# Mutating a nanobody against GreA

The target is transcription elongation factor GreA from the Terrabacteria group, possibly a single domain of it.

Target sequence: MDSDEVSIGKTVTFVELPDGDEEEYTIVGSAEADPFSGKISNDSPIAQALIGKVKGDEVTITTPGGDMLVKIVRVEQA

Starting nanobody, numbered sequentially: QVQLVESGGGLVQVGGSLRLSCVVSGSTFRGKIIGWYRQAPGKRREMVADISDLVGTNYAGSVKGRFTISRDNAKKTSYLQMNNVKPEDTGVYYCRLGVRNSYWGQGTQVTVSS

Computed backbone of the complex, before any changes:
Amino acid sequence: MDSDEVSIGKTVTFVELPDGDEEEYTIVGSAEADPFSGKISNDSPIAQALIGKVKGDEVTITTPGGDMLVKIVRVEQA
Amino acid sequence: QVQLVESGGGLVQVGGSLRLSCVVSGSTFRGKIIGWYRQAPGKRREMVADISDLVGTNYAGSVKGRFTISRDNAKKTSYLQMNNVKPEDTGVYYCRLGVRNSYWGQGTQVTVSS
């Protein structure tokens, strides 16, 4: 189950509900972040909301632009 | 089909300001990162700034403090406010949407003259 739980060092695939496309990020330390290469900081709004969650979870992410609802589609060890 | 259309380019004097827009159609927007790249003649395309509601905002060191990226989710639009422009800011500016499936605009020319 550890490989199914979102944490630093994992690659997470998610989709914004209801009609969003899949997007994929690897959670890294803030010094290693490079969002267009798919590497996001563990401090980012999405990383903070998803850490500890598992595949299939629907998670509300609080962002400066408002709340977003996403579904975790896949969690993989990077 | 996904389209990204840049606008707002043109001639601007050194020290001046210019605002670029990128309008997205045919795709979801709010959950995706959008950014601006630029390419001067004979040089590689380089990242200028990017913004995501999910991950935050980033700037290239050469533009930090002078350029501001923003987005309007309702209009599916990103803006790049270019202040205190320099000759090295001359180039074609492209917007880019998404990571897993990246889409690019056709570009808008910015020319900084003295």

All structures are computer models, and binding effects are predicted from them rather than measured.

## Trial 1

Problem: True or false: the nanobody's Asp53→Glu/Arg100→Leu variant and the starting design have similar predicted binding.

Solution: False; the variant is predicted to bind better and becomes the working design. In CDR2, the longer Glu53 adds hydrogen bonds to GreA's Thr63 and Gly65 backbone. In CDR3, Leu100 gives up salt bridges to GreA's Glu22 and Glu24 but still rests against both, and removes a positive charge near GreA's Arg74. Either mutation could be responsible.

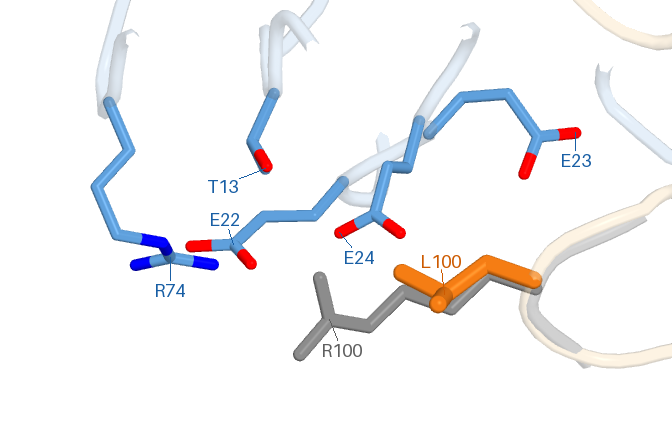
Arg100→Leu beside GreA's Glu22, Glu24 and Arg74, with the old side chain gray, the new orange and target residues blue. Dashes in these pictures mark polar contacts in a single prediction; the text goes by what most predictions agree on, which may be fewer bonds.

## Trial 2

Problem: Does Val99→Tyr favour predicted binding or disfavour it?

Solution: It strongly disfavours it. CDR3's Val99 touches GreA's Tyr25 and Phe36, and its backbone hydrogen-bonds to GreA's Glu23. Tyrosine reaches more residues but loses that bond, while framework Tyr37 loses GreA's Phe36. The ring probably crowds the site.

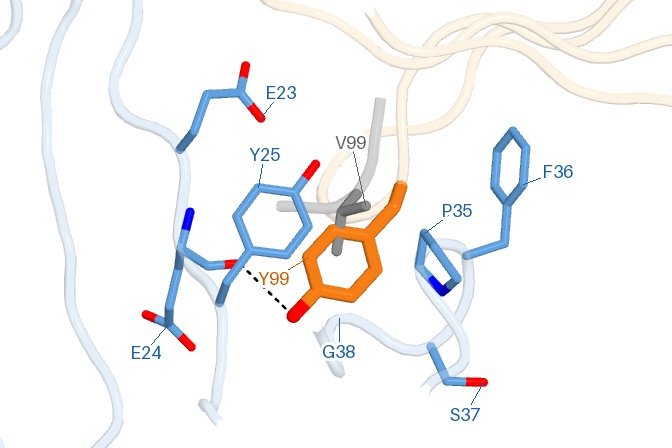
Val99→Tyr near GreA's Glu23, Tyr25 and Phe36.

## Trial 3

Problem: Would dropping Leu54→Phe mean missing a better predicted binder?

Solution: No; predicted binding declines sharply. CDR2's Leu54 nestles among GreA's hydrophobic Phe14, Ile46, Ile61 and Met68. Phenylalanine also reaches GreA's Val70 but loses the backbone hydrogen bond with Ile46, suggesting that its bulk displaces the loop.

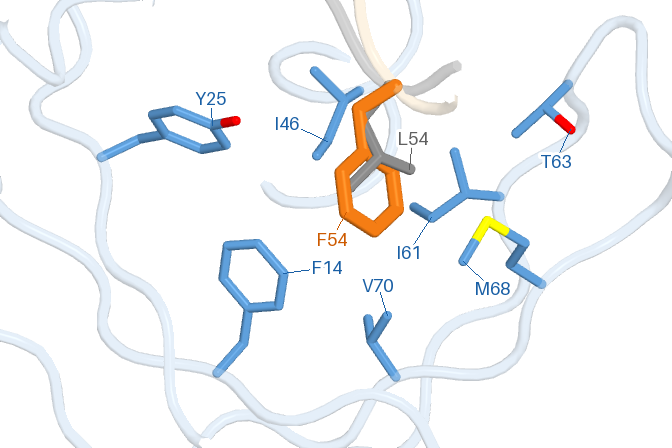
Leu54→Phe among GreA's Phe14, Ile46, Ile61 and Met68.

## Trial 4

Problem: Would switching to Val55→Asn improve the working design?

Solution: No, it is a major predicted setback. CDR2's Val55 sits against GreA's Tyr25, Pro35 and Ile40, a greasy patch that probably suits a polar amide poorly. The variant cannot be placed reliably on the target.

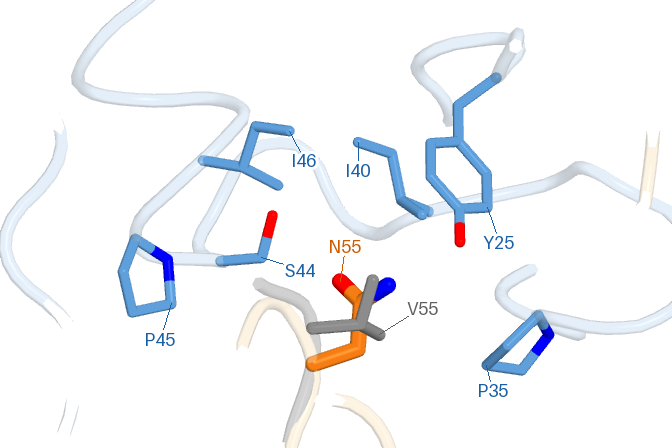
Val55→Asn near GreA's Tyr25, Pro35 and Ile40.

## Trial 5

Problem: Comment on how Asp50→Met affects predicted binding.

Solution: It makes little difference, and Asp50 stays. This CDR2 residue touches GreA's Phe36, and methionine adds the neighbouring Pro35. The nanobody's contacts also shift elsewhere, with Glu53 losing its bond to GreA's Gly65, so gains and losses may cancel.

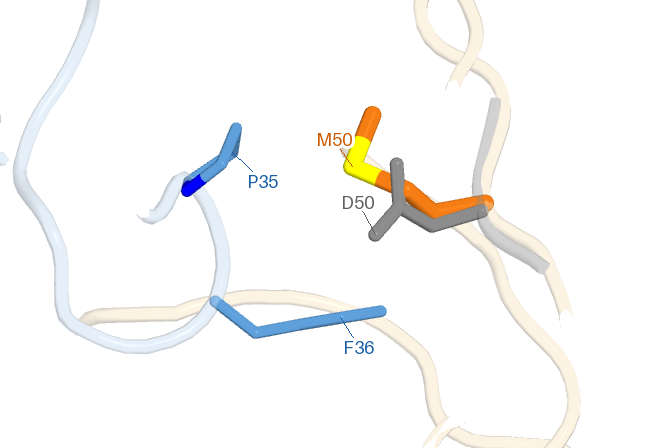
Asp50→Met beside GreA's Pro35 and Phe36.

## Trial 6

Problem: True or false: Leu100→Pro leaves predicted binding about equal to the working design's.

Solution: False; it is far worse. Leu100 lies along GreA's Glu22 to Glu24, whereas proline touches only Glu24. Nanobody positions 99 and 100 both lose their backbone hydrogen bonds to GreA's Glu23, plausibly because proline lacks an amide hydrogen and constrains the loop.

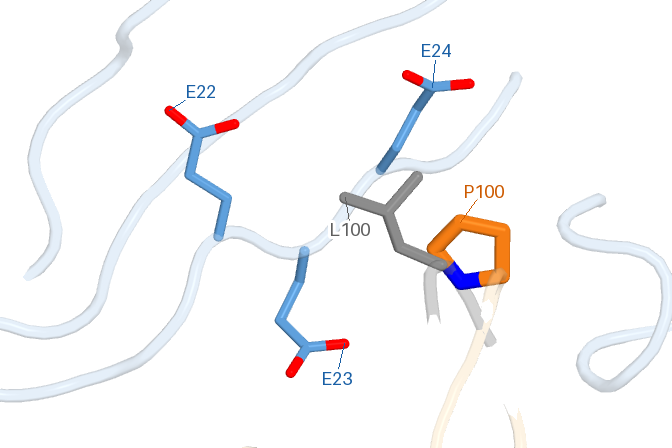
Leu100→Pro beside GreA's Glu22, Glu23 and Glu24.

## Trial 7

Problem: Does Arg30→Ser/Ile34→Pro help or hinder predicted binding?

Solution: It hinders it greatly, leaving no dependable pose. In CDR1, Arg30 hydrogen-bonds to the backbone of GreA's Gly66 and Asp67, while Ile34 only grazes GreA's Phe36. Serine may be too short, or proline may distort the nanobody's backbone.

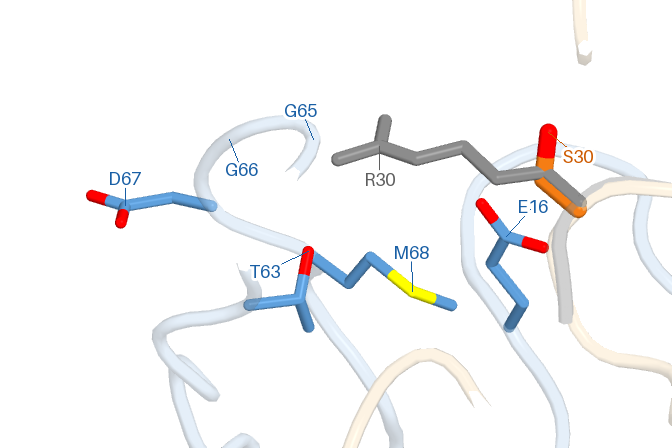
Arg30→Ser near GreA's Gly66, Asp67 and Met68, with the variant laid onto the earlier design's pose.

## Trial 8

Problem: Would discarding Asn58→Val/Gly98→Val cost us a better predicted binder?

Solution: No; it fares much worse, and its placement is uncertain. CDR2's Asn58 merely brushes GreA's Pro35, as CDR3's Gly98 does Glu23 and Phe36. Such light contacts explain little, though valine may not fit where glycine does.

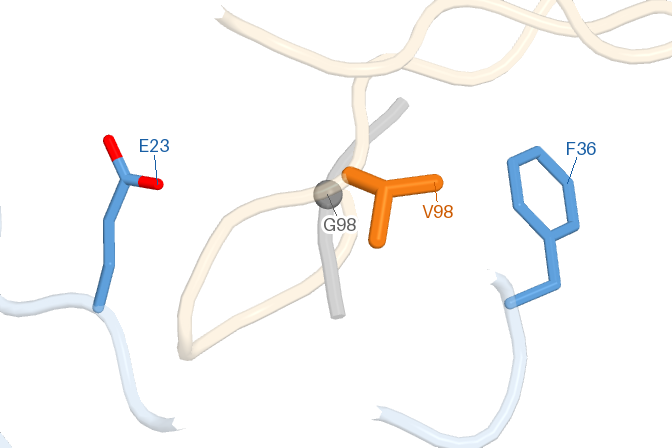
Gly98→Val near GreA's Glu23 and Phe36.

## Trial 9

Problem: Would adopting Ser27→Lys/Ile33→Trp strengthen predicted binding?

Solution: No, it is a large step back, with no trustworthy pose. In CDR1, Ser27 hardly reaches GreA's Asp21, while Ile33 presses against GreA's Pro35 and Phe36. Tryptophan may be too large there, but lysine's role is not isolated.

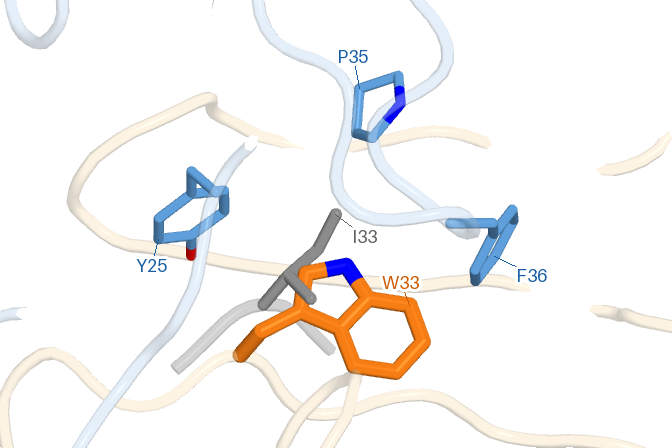
Ile33→Trp near GreA's Tyr25, Pro35 and Phe36.

## Trial 10

Problem: Comment on what Gly31→His does to predicted binding.

Solution: It favours binding, and the variant becomes the working design. CDR1's Gly31 only skims GreA's Glu16 and Met68. Histidine contacts both, plus Phe14 and Gly20, and hydrogen-bonds to the Asp21 backbone, which the nanobody's Thr28 now bonds to as well. The polar ring seems to fill vacant space on this partly hydrophobic, partly acidic surface.

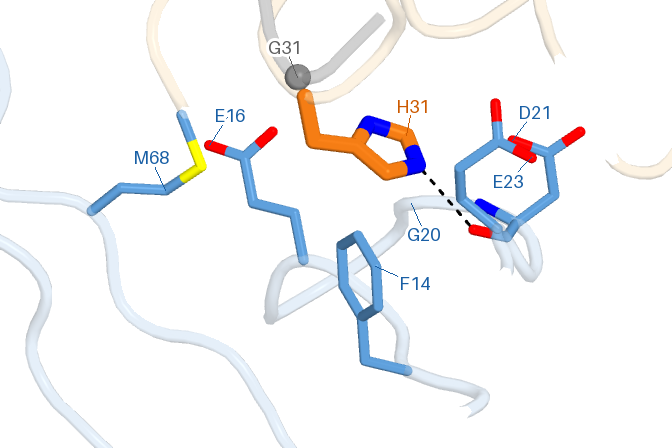
Gly31→His among GreA's Phe14, Glu16, Asp21 and Met68.

## Trial 11

Problem: True or false: Lys32→Phe/Gly35→Ile roughly matches the working design in predicted binding.

Solution: False; it is much worse, and no convincing pose emerges. Phenylalanine cannot replace the salt bridge between CDR1's Lys32 and GreA's Asp21. Isoleucine adds bulk where Gly35 just grazes GreA's Phe36. Either could matter.

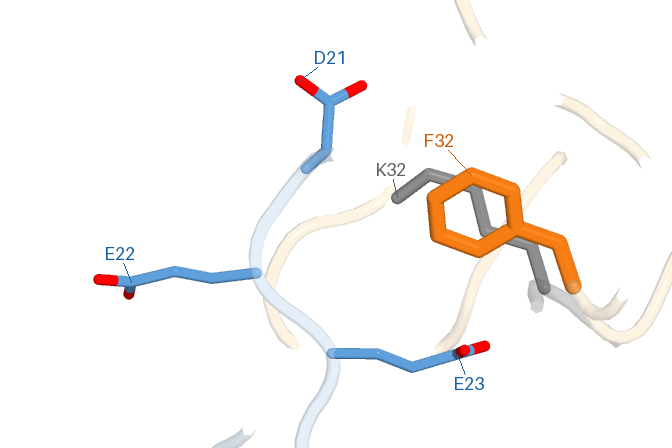
Lys32→Phe near GreA's Asp21, Glu22 and Glu23.

## Trial 12

Problem: Is Arg30→Leu favourable or unfavourable for predicted binding?

Solution: Unfavourable. In the working design, Arg30 hydrogen-bonds to GreA's Thr63 and the backbone of Gly65, Gly66 and Asp67. Leucine touches GreA's Glu16 and Met68, but its side chain has no donors for that loop, which probably explains the decline.

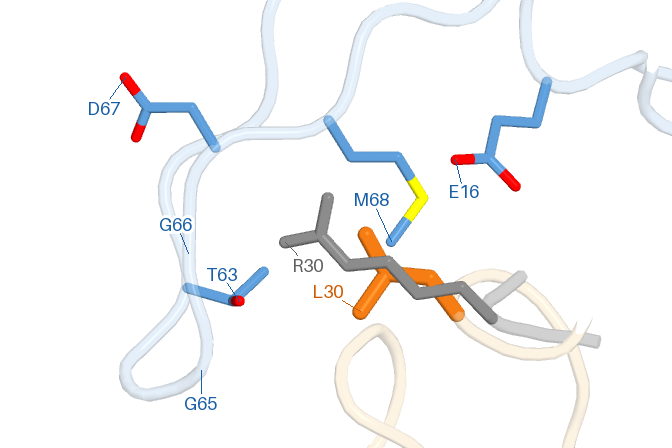
Arg30→Leu beside GreA's Glu16, Thr63 and Gly65 to Met68.

## Trial 13

Problem: Would setting aside Ile34→Val/Val55→Leu forfeit a better predicted binder?

Solution: No; predicted binding drops steeply. Position 34 remains marginal, and Leu55 meets the same GreA residues as valine: Tyr25, Pro35 and Ile40. The nanobody's Arg30 and Glu53 both lose contact with GreA's Thr63, hinting at a shifted fit.

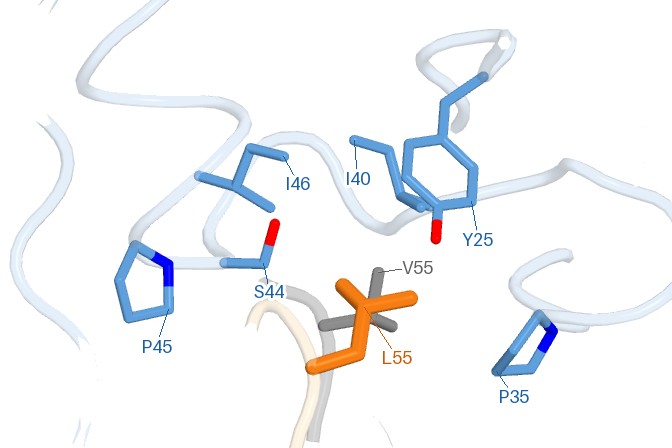
Val55→Leu near GreA's Tyr25, Pro35 and Ile40.

## Trial 14

Problem: Would Ile34→Val alone improve the working design?

Solution: No, it is predicted to be a lateral change, and Ile34 stays. Both side chains scarcely reach GreA's Phe36. This points to Leu55 as the main liability in the previous trial, perhaps because its site is sized for valine.

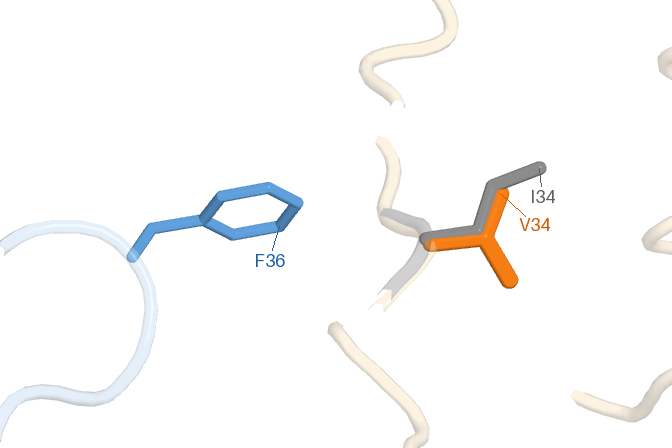
Ile34→Val near GreA's Phe36.

## Trial 15

Problem: Comment on the predicted effect of Arg30→Ser/His31→Gln.

Solution: It disfavours binding. Ser30 loses arginine's hydrogen bonds to the GreA loop around Gly66. Gln31 keeps the bond to GreA's Asp21 backbone but no longer touches Phe14 or Gly20. Both losses may contribute.

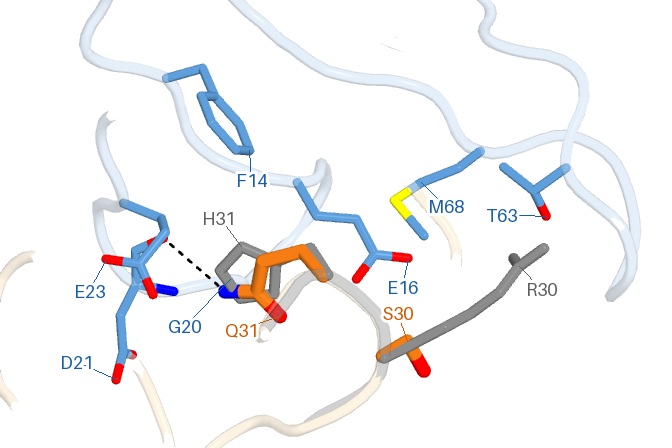
Arg30→Ser/His31→Gln near GreA's Phe14, Asp21, Thr63 and Met68.

## Trial 16

Problem: True or false: Arg30→Tyr/Leu100→Trp and the working design are predicted to bind about equally.

Solution: False; the variant is far worse, and its binding position is unresolved. Tyrosine is unlikely to reproduce Arg30's hydrogen bonds, and tryptophan may fit poorly along GreA's Glu22 to Glu24. Their effects cannot be separated.

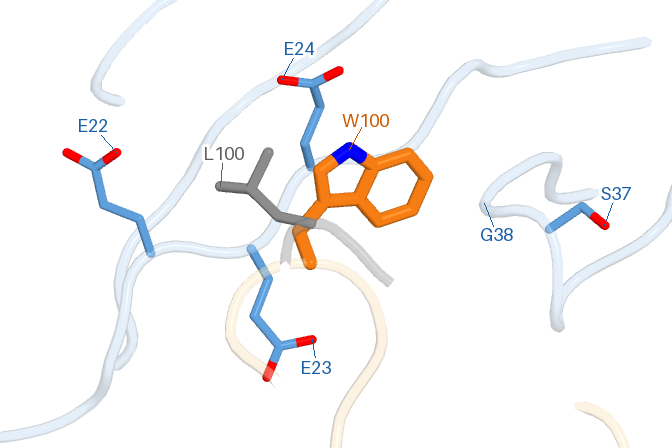
Leu100→Trp near GreA's Glu22, Glu23 and Glu24.

## Trial 17

Problem: Does Ile33→Gln/Val55→Ile favour or disfavour predicted binding?

Solution: It heavily disfavours it, and the model finds no credible pose. Both original residues touch GreA's Pro35. Glutamine brings polarity to that hydrophobic patch and isoleucine adds bulk, so either may disrupt it.

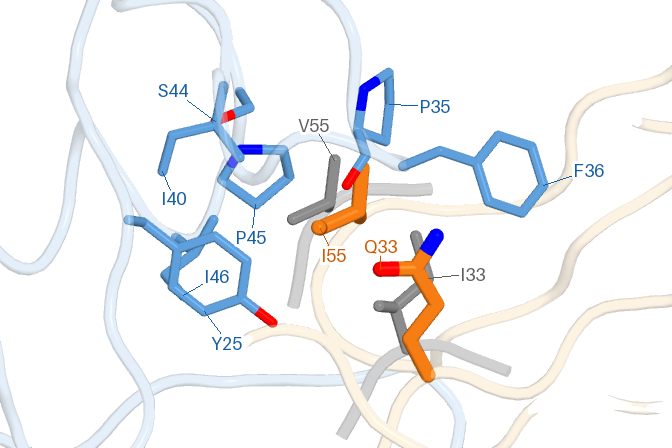
Ile33→Gln/Val55→Ile near GreA's Tyr25, Pro35, Phe36 and Ile40.

## What the predictions favour

The best design carries Gly31→His/Asp53→Glu/Arg100→Leu. It has a confidently modelled interface and is predicted to bind far better than the starting nanobody.

Final sequence: QVQLVESGGGLVQVGGSLRLSCVVSGSTFRHKIIGWYRQAPGKRREMVADISELVGTNYAGSVKGRFTISRDNAKKTSYLQMNNVKPEDTGVYYCRLGVLNSYWGQGTQVTVSS

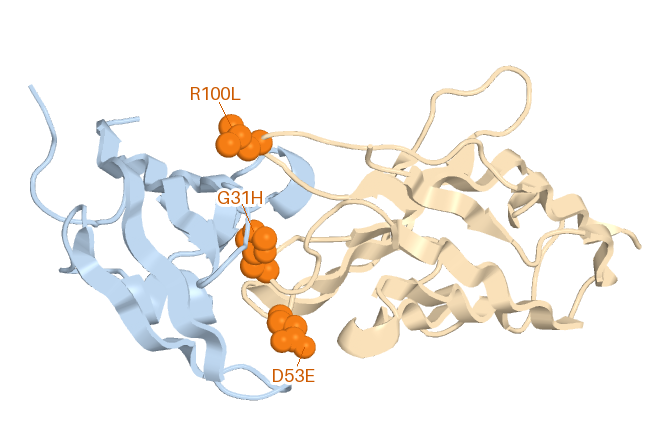
The final complex, with GreA pale blue, the nanobody pale orange and side chains that differ from the start as orange spheres.

The predictions favour compact hydrophobic side chains at the nanobody's core contacts: Leu54 beside GreA's Phe14 and Ile46, and Val55, Val99 and probably Ile33 against the patch formed by GreA's Tyr25, Pro35 and Phe36.

Around that core, they favour Arg30 donating hydrogen bonds to GreA's Gly65 to Asp67 backbone, and His31 filling the space by GreA's Phe14 and Asp21. Glu53, bonded to GreA's Thr63, and Leu100, along its acidic Glu22 to Glu24, are supported only as a pair. The nanobody tolerates Val34 or Met50 without gain.

The predictions argue against larger side chains at nanobody positions 54, 55 and 99, a polar one at 55, leucine at 30 and proline at 100. Extra contacts do not appear to repay lost backbone hydrogen bonds to GreA's Ile46 or Glu23.